# Reviewing nanobody swaps against a MoaD/ThiS family protein

A loop glycine, set between an aspartate and a glutamate, marks this site on a MoaD/ThiS family protein from Planctomycetia. With no side chain, it leaves its backbone open to an approaching binder. All structures here are predicted, and every binding outcome is computed from them rather than measured.

Target sequence: MINITVEFFGIPRQRTGEAEASVSLGNDQGTLAGLLHQLSRDFIDFGDTCVVDGQLDPLYIANRDGEEFLTDPASTLKDGDRILILSSDAGG

Starting nanobody: EVQLVESGGGQVETGGSLRLSCQASGSVSSIIFMAWFRQRPGKEREFVATIFIGDGRTTYGSSVKGRFTISRDNAKSTVYLQMNSLKPEDTAVYYCYAMEEYGRSWGQGTQVTVSS

Backbone model:
Amino acid sequence: MINITVEFFGIPRQRTGEAEASVSLGNDQGTLAGLLHQLSRDFIDFGDTCVVDGQLDPLYIANRDGEEFLTDPASTLKDGDRILILSSDAGG
Amino acid sequence: EVQLVESGGGQVETGGSLRLSCQASGSVSSIIFMAWFRQRPGKEREFVATIFIGDGRTTYGSSVKGRFTISRDNAKSTVYLQMNSLKPEDTAVYYCYAMEEYGRSWGQGTQVTVSS
């Protein structure tokens, strides 16, 4: 079991109604895809509008703890990670 | 939009210290975190350090942990990178970076050269 803190910004924040959420994942769900699956269950509007085919819609991006952007749904997560879900810088 | 201006780069001996500064201006209230990245000769840009504006938490790349310290001036939108125990492999262009709610900004970079 791993515990992830998720911070939401912009549209993702509006869709969840939360600035932050805590998510527990089973060890076999410890990936970006697993996180997005659980967030879609916890926040239906977020799942319906920000997640497509198990991935973030291209308008959004995940960042680990201010260090690394995560684009691969198979990217592994570890206990205590803080994942930011932000608007992609798609421009105007 | 946020503009970033770095300063403090220069040449220093192995074992020496430098302090980099990055001043943010413009719509600074939208900044989520500020960071330093660096690009060593012939290498891709790599993460150095981050400070989150909201809670002040910091993270460091493994090659600089324990030698570099990122900090922030509460009265100004300025972030610092204190670089101690410098090594020749720290030679790079150091870039200030700001992650904003709806955008991202890079500084133009400041050269740090560590001579043996």
């Amino acid at each position: 079991m791993i515990n992830i803190t998720v911070e939401f910004f912009g549209i993702p924040r509006q869709r969840t109604g939360e600035a932050e959420a805590s998510v527990s994942l089973g060890n076999d769900q410890g990936t970006l895809a697993g996180l997005l699956h659980q967030l879609s269950r916890d926040f239906i509007d977020f799942g319906d509008t920000c997640v497509v085919d198990g991935q973030l819609d291209p308008l959004y991006i995940a960042n680990r703890d201010g260090e690394e952007f995560l684009t691969d749904p198979a990217s592994t997560l570890k206990d205590g990670d803080r994942i930011l879900i932000l608007s992609s810088d798609a421009g105007g | 939009e946020v503009q970033l201006v770095e300063s403090g780069g220069g040449q220093v001996e192995t074992g020496g210290s430098l302090r980099l500064s990055c001043q943010a201006s413009g719509s600074v209230s939208s900044i989520i975190f500020m960071a330093w990245f660096r690009q060593r000769p012939g290498k891709e840009r790599e993460f150095v350090a981050t400070i989150f504006i909201g809670d002040g938490r910091t993270t460091y790349g493994s090659s600089v942990k324990g030698r570099f310290t990122i900090s922030r001036d509460n009265a100004k939108s300025t972030v610092y990178l204190q670089m101690n125990s410098l090594k020749p492999e720290d030679t790079a262009v150091y870039y200030c970076y700001a992650m904003e709610e709806y955008g991202r900004s890079w500084g133009q970079g400041t050269q740090v050269t560590v001579s043996s």

Numbering runs sequentially along each chain and follows no antibody scheme. At the start, the binder's Phe33, Thr50 and Phe52 surround that glycine, target Gly66, while binder Arg57 and Thr59 meet its neighbours Asp65 and Glu67. The binder's CDR3 loop covers target Gly10, Phe69, Leu86, Ser87 and Asp89. Each variant is built on and compared with the parent sequence, meaning the best design so far.

## T50F and Y102L

The first variant pairs T50F with Y102L, and the predicted call is reduced binding. In the parent, CDR2's Thr50 hydrogen-bonds to the backbone of target Gly66, and CDR3's Tyr102 rests on target Gly10. The variant has no reliable pose, and neither swap can be blamed alone. Both are dropped.

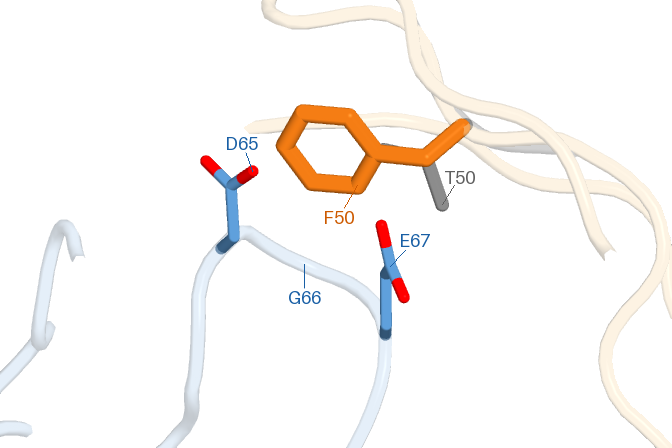
T50F is laid onto the parent's pose, with the old side chain gray, the new one orange and target Asp65, Gly66 and Glu67 blue. These views use one predicted model apiece and draw its polar contacts as dashes; a bond that most other predictions lack is treated as absent in the text.

## G103D

According to the structural model, G103D leaves binding about the same. Gly103 in CDR3 only grazes target Asp89. Its replacement puts a negative charge near that acid, apparently at little net cost. The parent keeps its glycine.

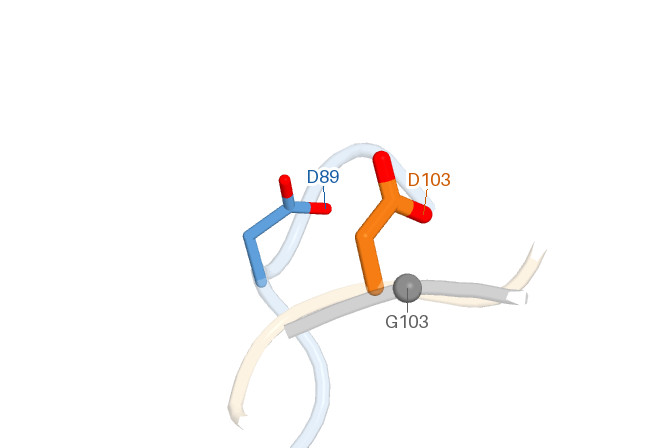
G103D is shown beside target Asp89.

## Y97F

Taken alone, Y97F is predicted to bind more tightly than the parent sequence. Both rings at this CDR3 position lie against target Phe69, so the contacts do not explain the gain. Possibly a nonpolar neighbour suits a ring with no hydroxyl to solvate. Y97F is carried forward.

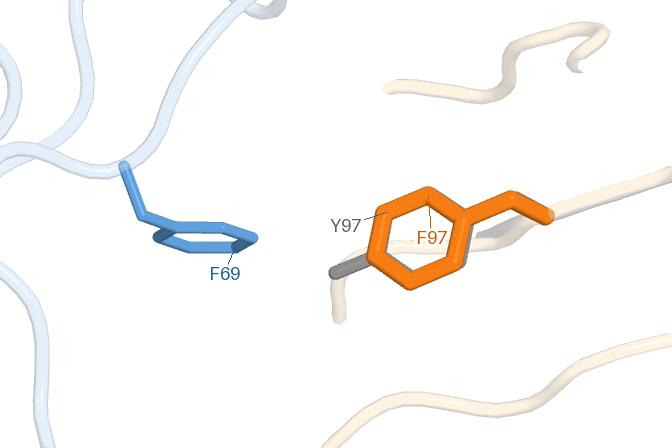
Y97F is shown with target Phe69.

## T50Y

The modelled affinity of T50Y comes out far behind the parent's. The binder's small Thr50 fits against target Gly66 and bonds to its backbone, whereas the tyrosine variant cannot be placed with confidence. An aromatic ring is probably too bulky here, which would also fit the variant containing T50F. Thr50 stays.

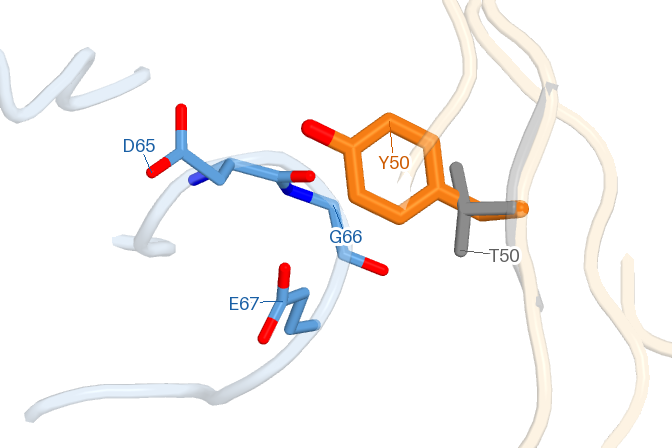
T50Y is overlaid on the parent's pose near target Asp65, Gly66 and Glu67.

## R104D

The computed effect of R104D on binding is negative. Arg104 in CDR3 leans on target Phe69 and holds target Asp89 through a salt bridge and a backbone hydrogen bond. Aspartate hardly reaches Asp89, suggesting that the lost length and reversed charge both matter. The swap is discarded.

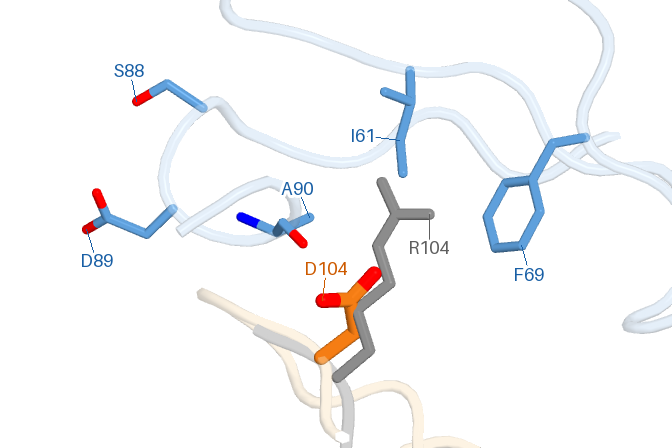
R104D appears among target Ile61, Phe69, Ser88, Asp89 and Ala90.

## F52Y

Frankly, F52Y looks like a large step backward in the prediction. Phe52 in CDR2 sits against target Asp65, Gly66 and Leu84, and with tyrosine no dependable pose emerges. The added hydroxyl may be awkward to accommodate in this parent, though no contact confirms that. Phe52 remains.

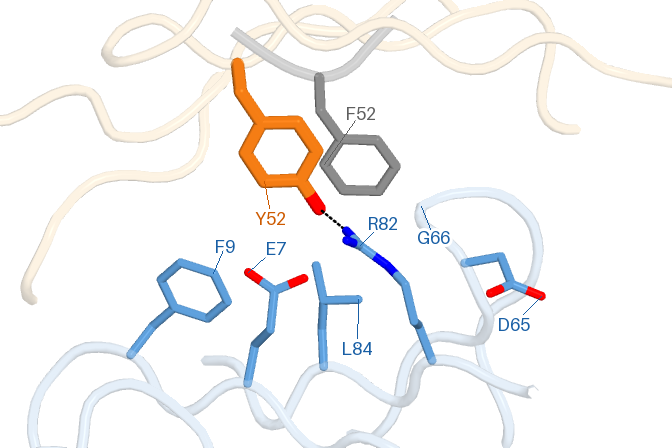
F52Y is drawn with target Glu7, Phe9, Asp65, Gly66, Arg82 and Leu84.

## F52L

For F52L, the predicted call is sharply reduced binding. The binder again lacks a trustworthy pose. Leucine is still hydrophobic, but it probably cannot cover target Asp65, Gly66 and Leu84 as the broad, flat ring does. The parent sequence is unchanged.

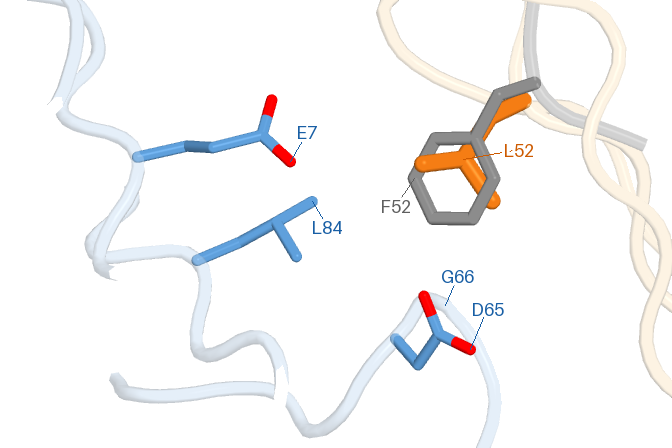
F52L is shown near target Glu7, Asp65, Gly66 and Leu84.

## T59I

In the structural model, T59I decreases binding. Thr59 in CDR2 hydrogen-bonds to target Glu67, while isoleucine touches both Asp65 and Glu67 without offering either a polar partner, a likely penalty. Elsewhere, binder Tyr102 gains a hydrogen bond to target Gln14, but binder Arg57 loses its packing against target Arg82, as does binder Arg104 against target Phe69 and Asp89. The swap is not kept.

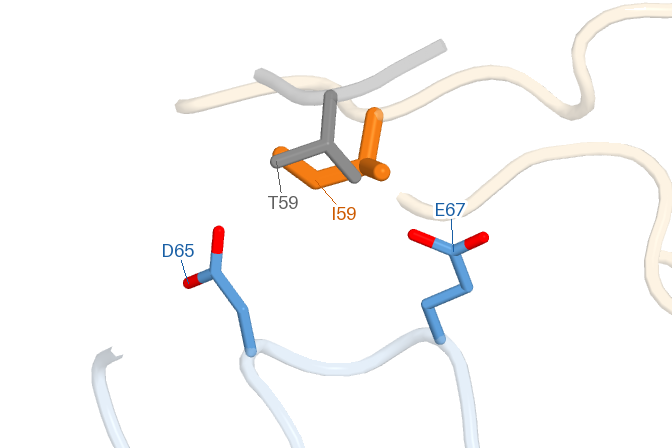
T59I is shown with target Asp65 and Glu67.

## M99Q

On its own, M99Q is expected to bind more tightly than the parent sequence. Met99 in CDR3 contacts target Phe69 and Leu86, and glutamine retains only Leu86. The contacts therefore leave the gain unexplained, although a neutral amide might suit a partly exposed position. M99Q joins Y97F in the parent.

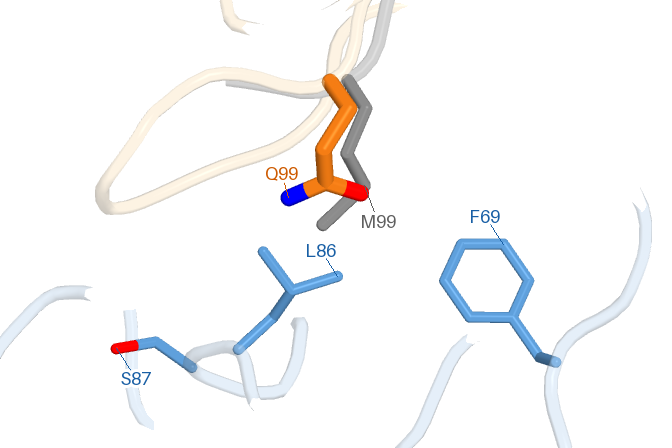
M99Q appears beside target Phe69, Leu86 and Ser87.

## R104E

Set against the new parent, the predicted affinity of R104E falls far behind. Binder Arg104 here lies along target Phe69 and Ser88, bonds to the Ser87 backbone and pairs with Asp89. The glutamate variant finds no convincing pose. Both acids have now fared poorly, pointing to a preference for positive charge. Arg104 is retained.

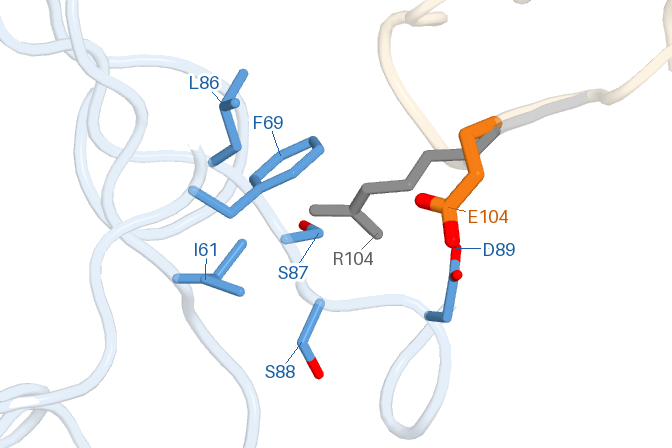
R104E is laid onto the parent's pose among target Ile61, Phe69 and Leu86 through Asp89.

## I32P

The modelled effect of I32P on binding is strongly negative. Both isoleucine and proline touch target Phe9, so the contacts give no reason for the drop. Proline restricts the backbone and removes an amide hydrogen, which may disturb the binder's CDR1. Ile32 stays.

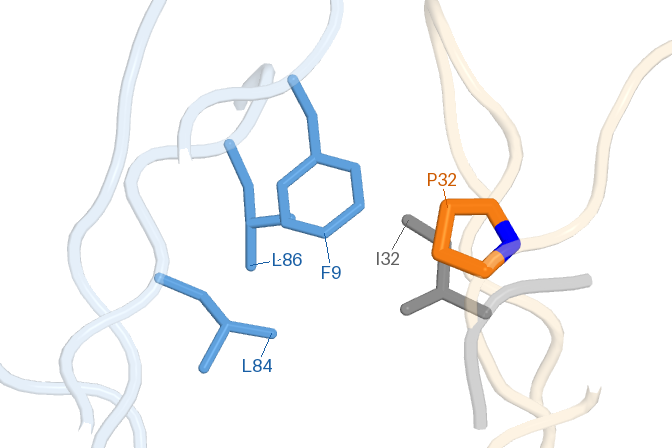
I32P is drawn with target Phe9, Leu84 and Leu86.

## T59I with Gln99 in place

Repeated on the parent that carries M99Q, T59I looks like a major setback for predicted binding. Isoleucine again trades the hydrogen bond to target Glu67 for nonpolar contact with Asp65 and Glu67. This strengthens the inference that these acids want a polar partner. The swap is again dropped.

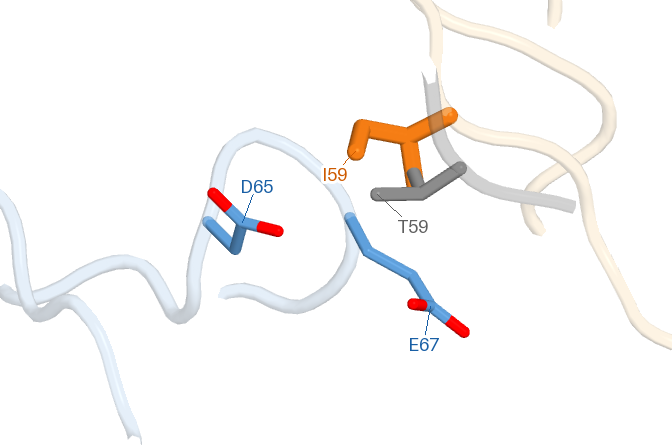
The repeated T59I swap is shown beside target Asp65 and Glu67.

## R57A and T59R

This variant combines R57A and T59R in CDR2, and the predicted call is enhanced binding. Binder Arg57 forms salt bridges with target Glu7 and Asp65 but also presses against the like-charged Arg82, which alanine merely brushes. The new Arg59 bridges to both target Asp65 and Glu67, and binder Phe52 gains contact with target Arg82.

Moving the charge plausibly serves the acidic pair while easing repulsion, but neither swap is tested alone. Both are carried forward.

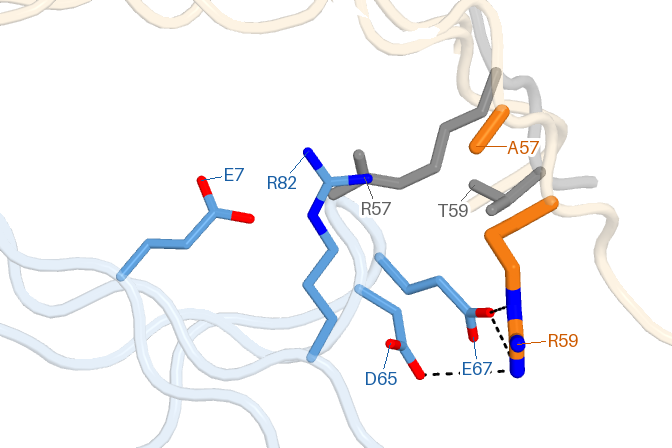
R57A and T59R are shown with target Glu7, Asp65, Glu67 and Arg82.

## F33L

According to the model, F33L greatly decreases binding. Phe33 in CDR1 spans target Asn63, Gly66 and Leu84, while the leucine variant's placement is uncertain. The smaller side chain may leave that space underfilled. The parent keeps Phe33.

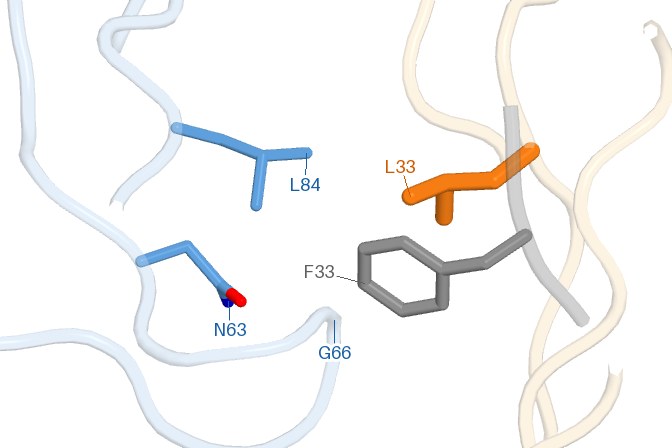
F33L appears with target Asn63, Gly66 and Leu84.

## F33W

By itself, F33W is predicted to bind far less tightly than the parent sequence. Tryptophan preserves aromatic character but yields no reliable pose. With both smaller and larger replacements losing, the space over target Asn63, Gly66 and Leu84 seems sized for phenylalanine, which stays.

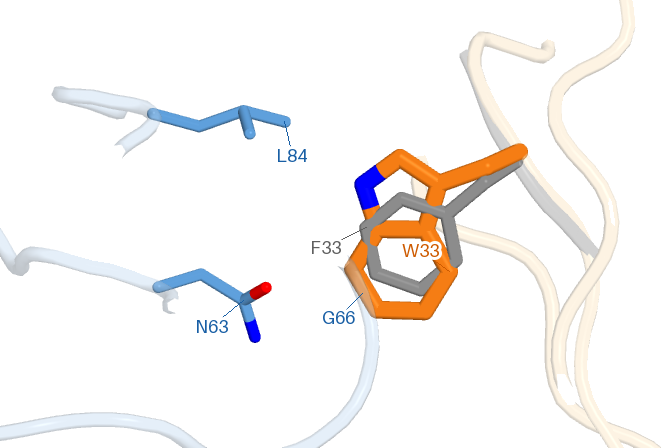
F33W is overlaid on the parent's pose beside target Asn63, Gly66 and Leu84.

## Q99K

The computed affinity of Q99K comes out far below the parent's. Lysine touches target Leu86 as glutamine does, but the binder shifts its pose. Methionine and glutamine are both uncharged, so a full charge beside this hydrophobic patch may be the difficulty. Gln99 remains.

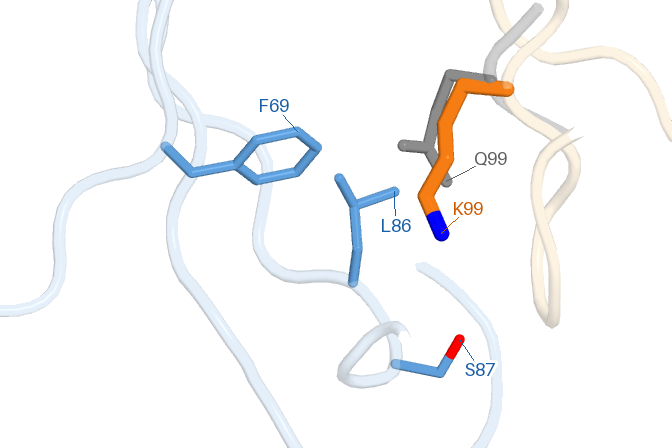
Q99K is drawn near target Phe69, Leu86 and Ser87.

## D55G and Y102D

The joint effect of D55G and Y102D on predicted binding is strongly negative. In CDR2, Asp55 has a salt bridge to target Arg82, whereas glycine makes no lasting contact. In CDR3, Tyr102 rests on target Gly10, whereas aspartate only skims Ser87. Binder Phe52 also loses touch with target Arg82. Either swap could account for the loss, and neither is kept.

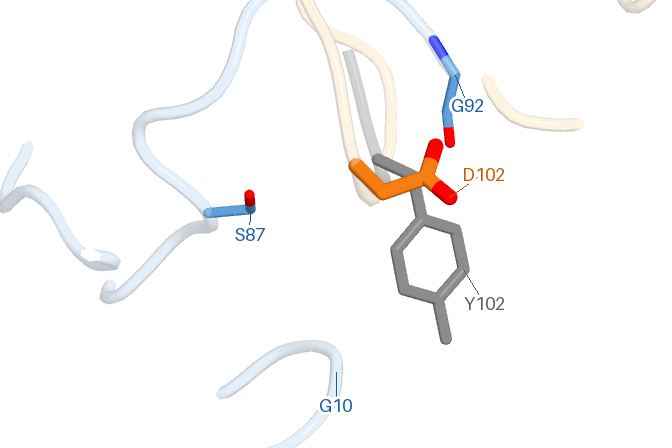
Y102D is shown with target Gly10, Ser87 and Gly92.

## F52Y and R59K

Together, F52Y and R59K look like a step backward in the model. This time binder Tyr52 keeps the phenylalanine's contacts and adds a hydrogen bond to the backbone of target Gly66, so tyrosine can fit in some settings. Binder Lys59 keeps the salt bridge to target Asp65 but loses Glu67. That loss may outweigh the new bond, although the two effects cannot be separated. The parent sequence stands.

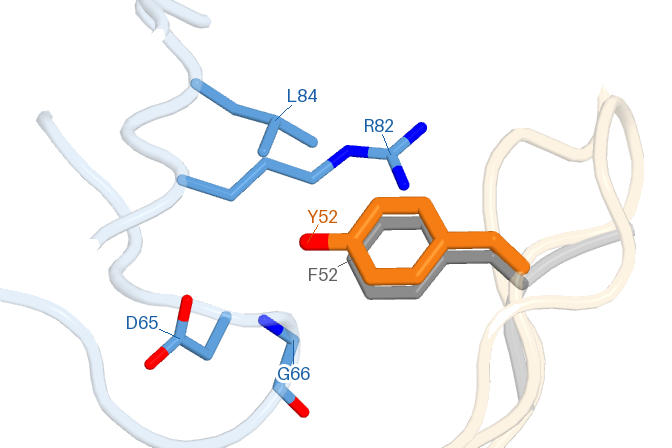
F52Y appears among target Asp65, Gly66, Arg82 and Leu84.

## The design with R57A, T59R, Y97F and M99Q

The best design overall carries these four swaps. Its predicted binding is far better than the starting nanobody's, and its modelled interface is moderately confident.

Final sequence: EVQLVESGGGQVETGGSLRLSCQASGSVSSIIFMAWFRQRPGKEREFVATIFIGDGATRYGSSVKGRFTISRDNAKSTVYLQMNSLKPEDTAVYYCFAQEEYGRSWGQGTQVTVSS

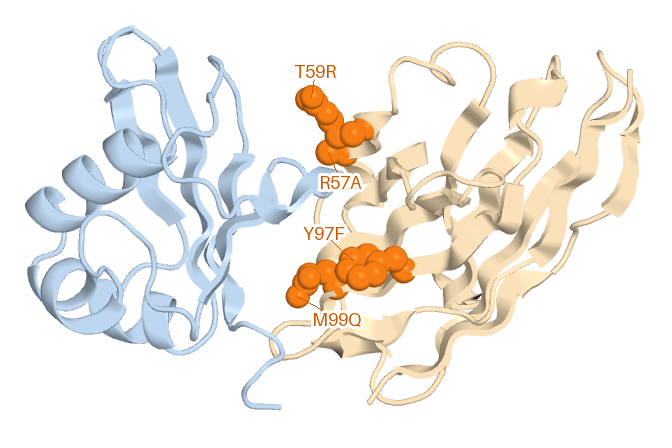
The whole final complex shows the target in pale blue, the binder in pale orange and the side chains that differ from the start as orange spheres.

## What this target wants from a binder

Around target Gly66 and Leu84, the predictions favor a close fit: phenylalanines at binder positions 33 and 52, and a small, hydrogen-bonding threonine at 50. They disfavor leucine at either ring position, tryptophan at 33 and aromatic bulk at 50. Neither variant with tyrosine at 52 improves on its parent.

At the target's charged residues, they favor binder Arg59 across Asp65 and Glu67, accompanied by Ala57, and binder Arg104 against Asp89. Isoleucine at 59 and acids at 104 are best avoided. Binder Asp55, facing target Arg82, and binder Tyr102, facing target Gly10, are sensible to retain, though neither is tested alone.

Along the target's hydrophobic Phe9, Phe69 and Leu86, the predictions favor uncharged binder residues: isoleucine over proline at 32, phenylalanine over tyrosine at 97, and glutamine over methionine or, especially, lysine at 99.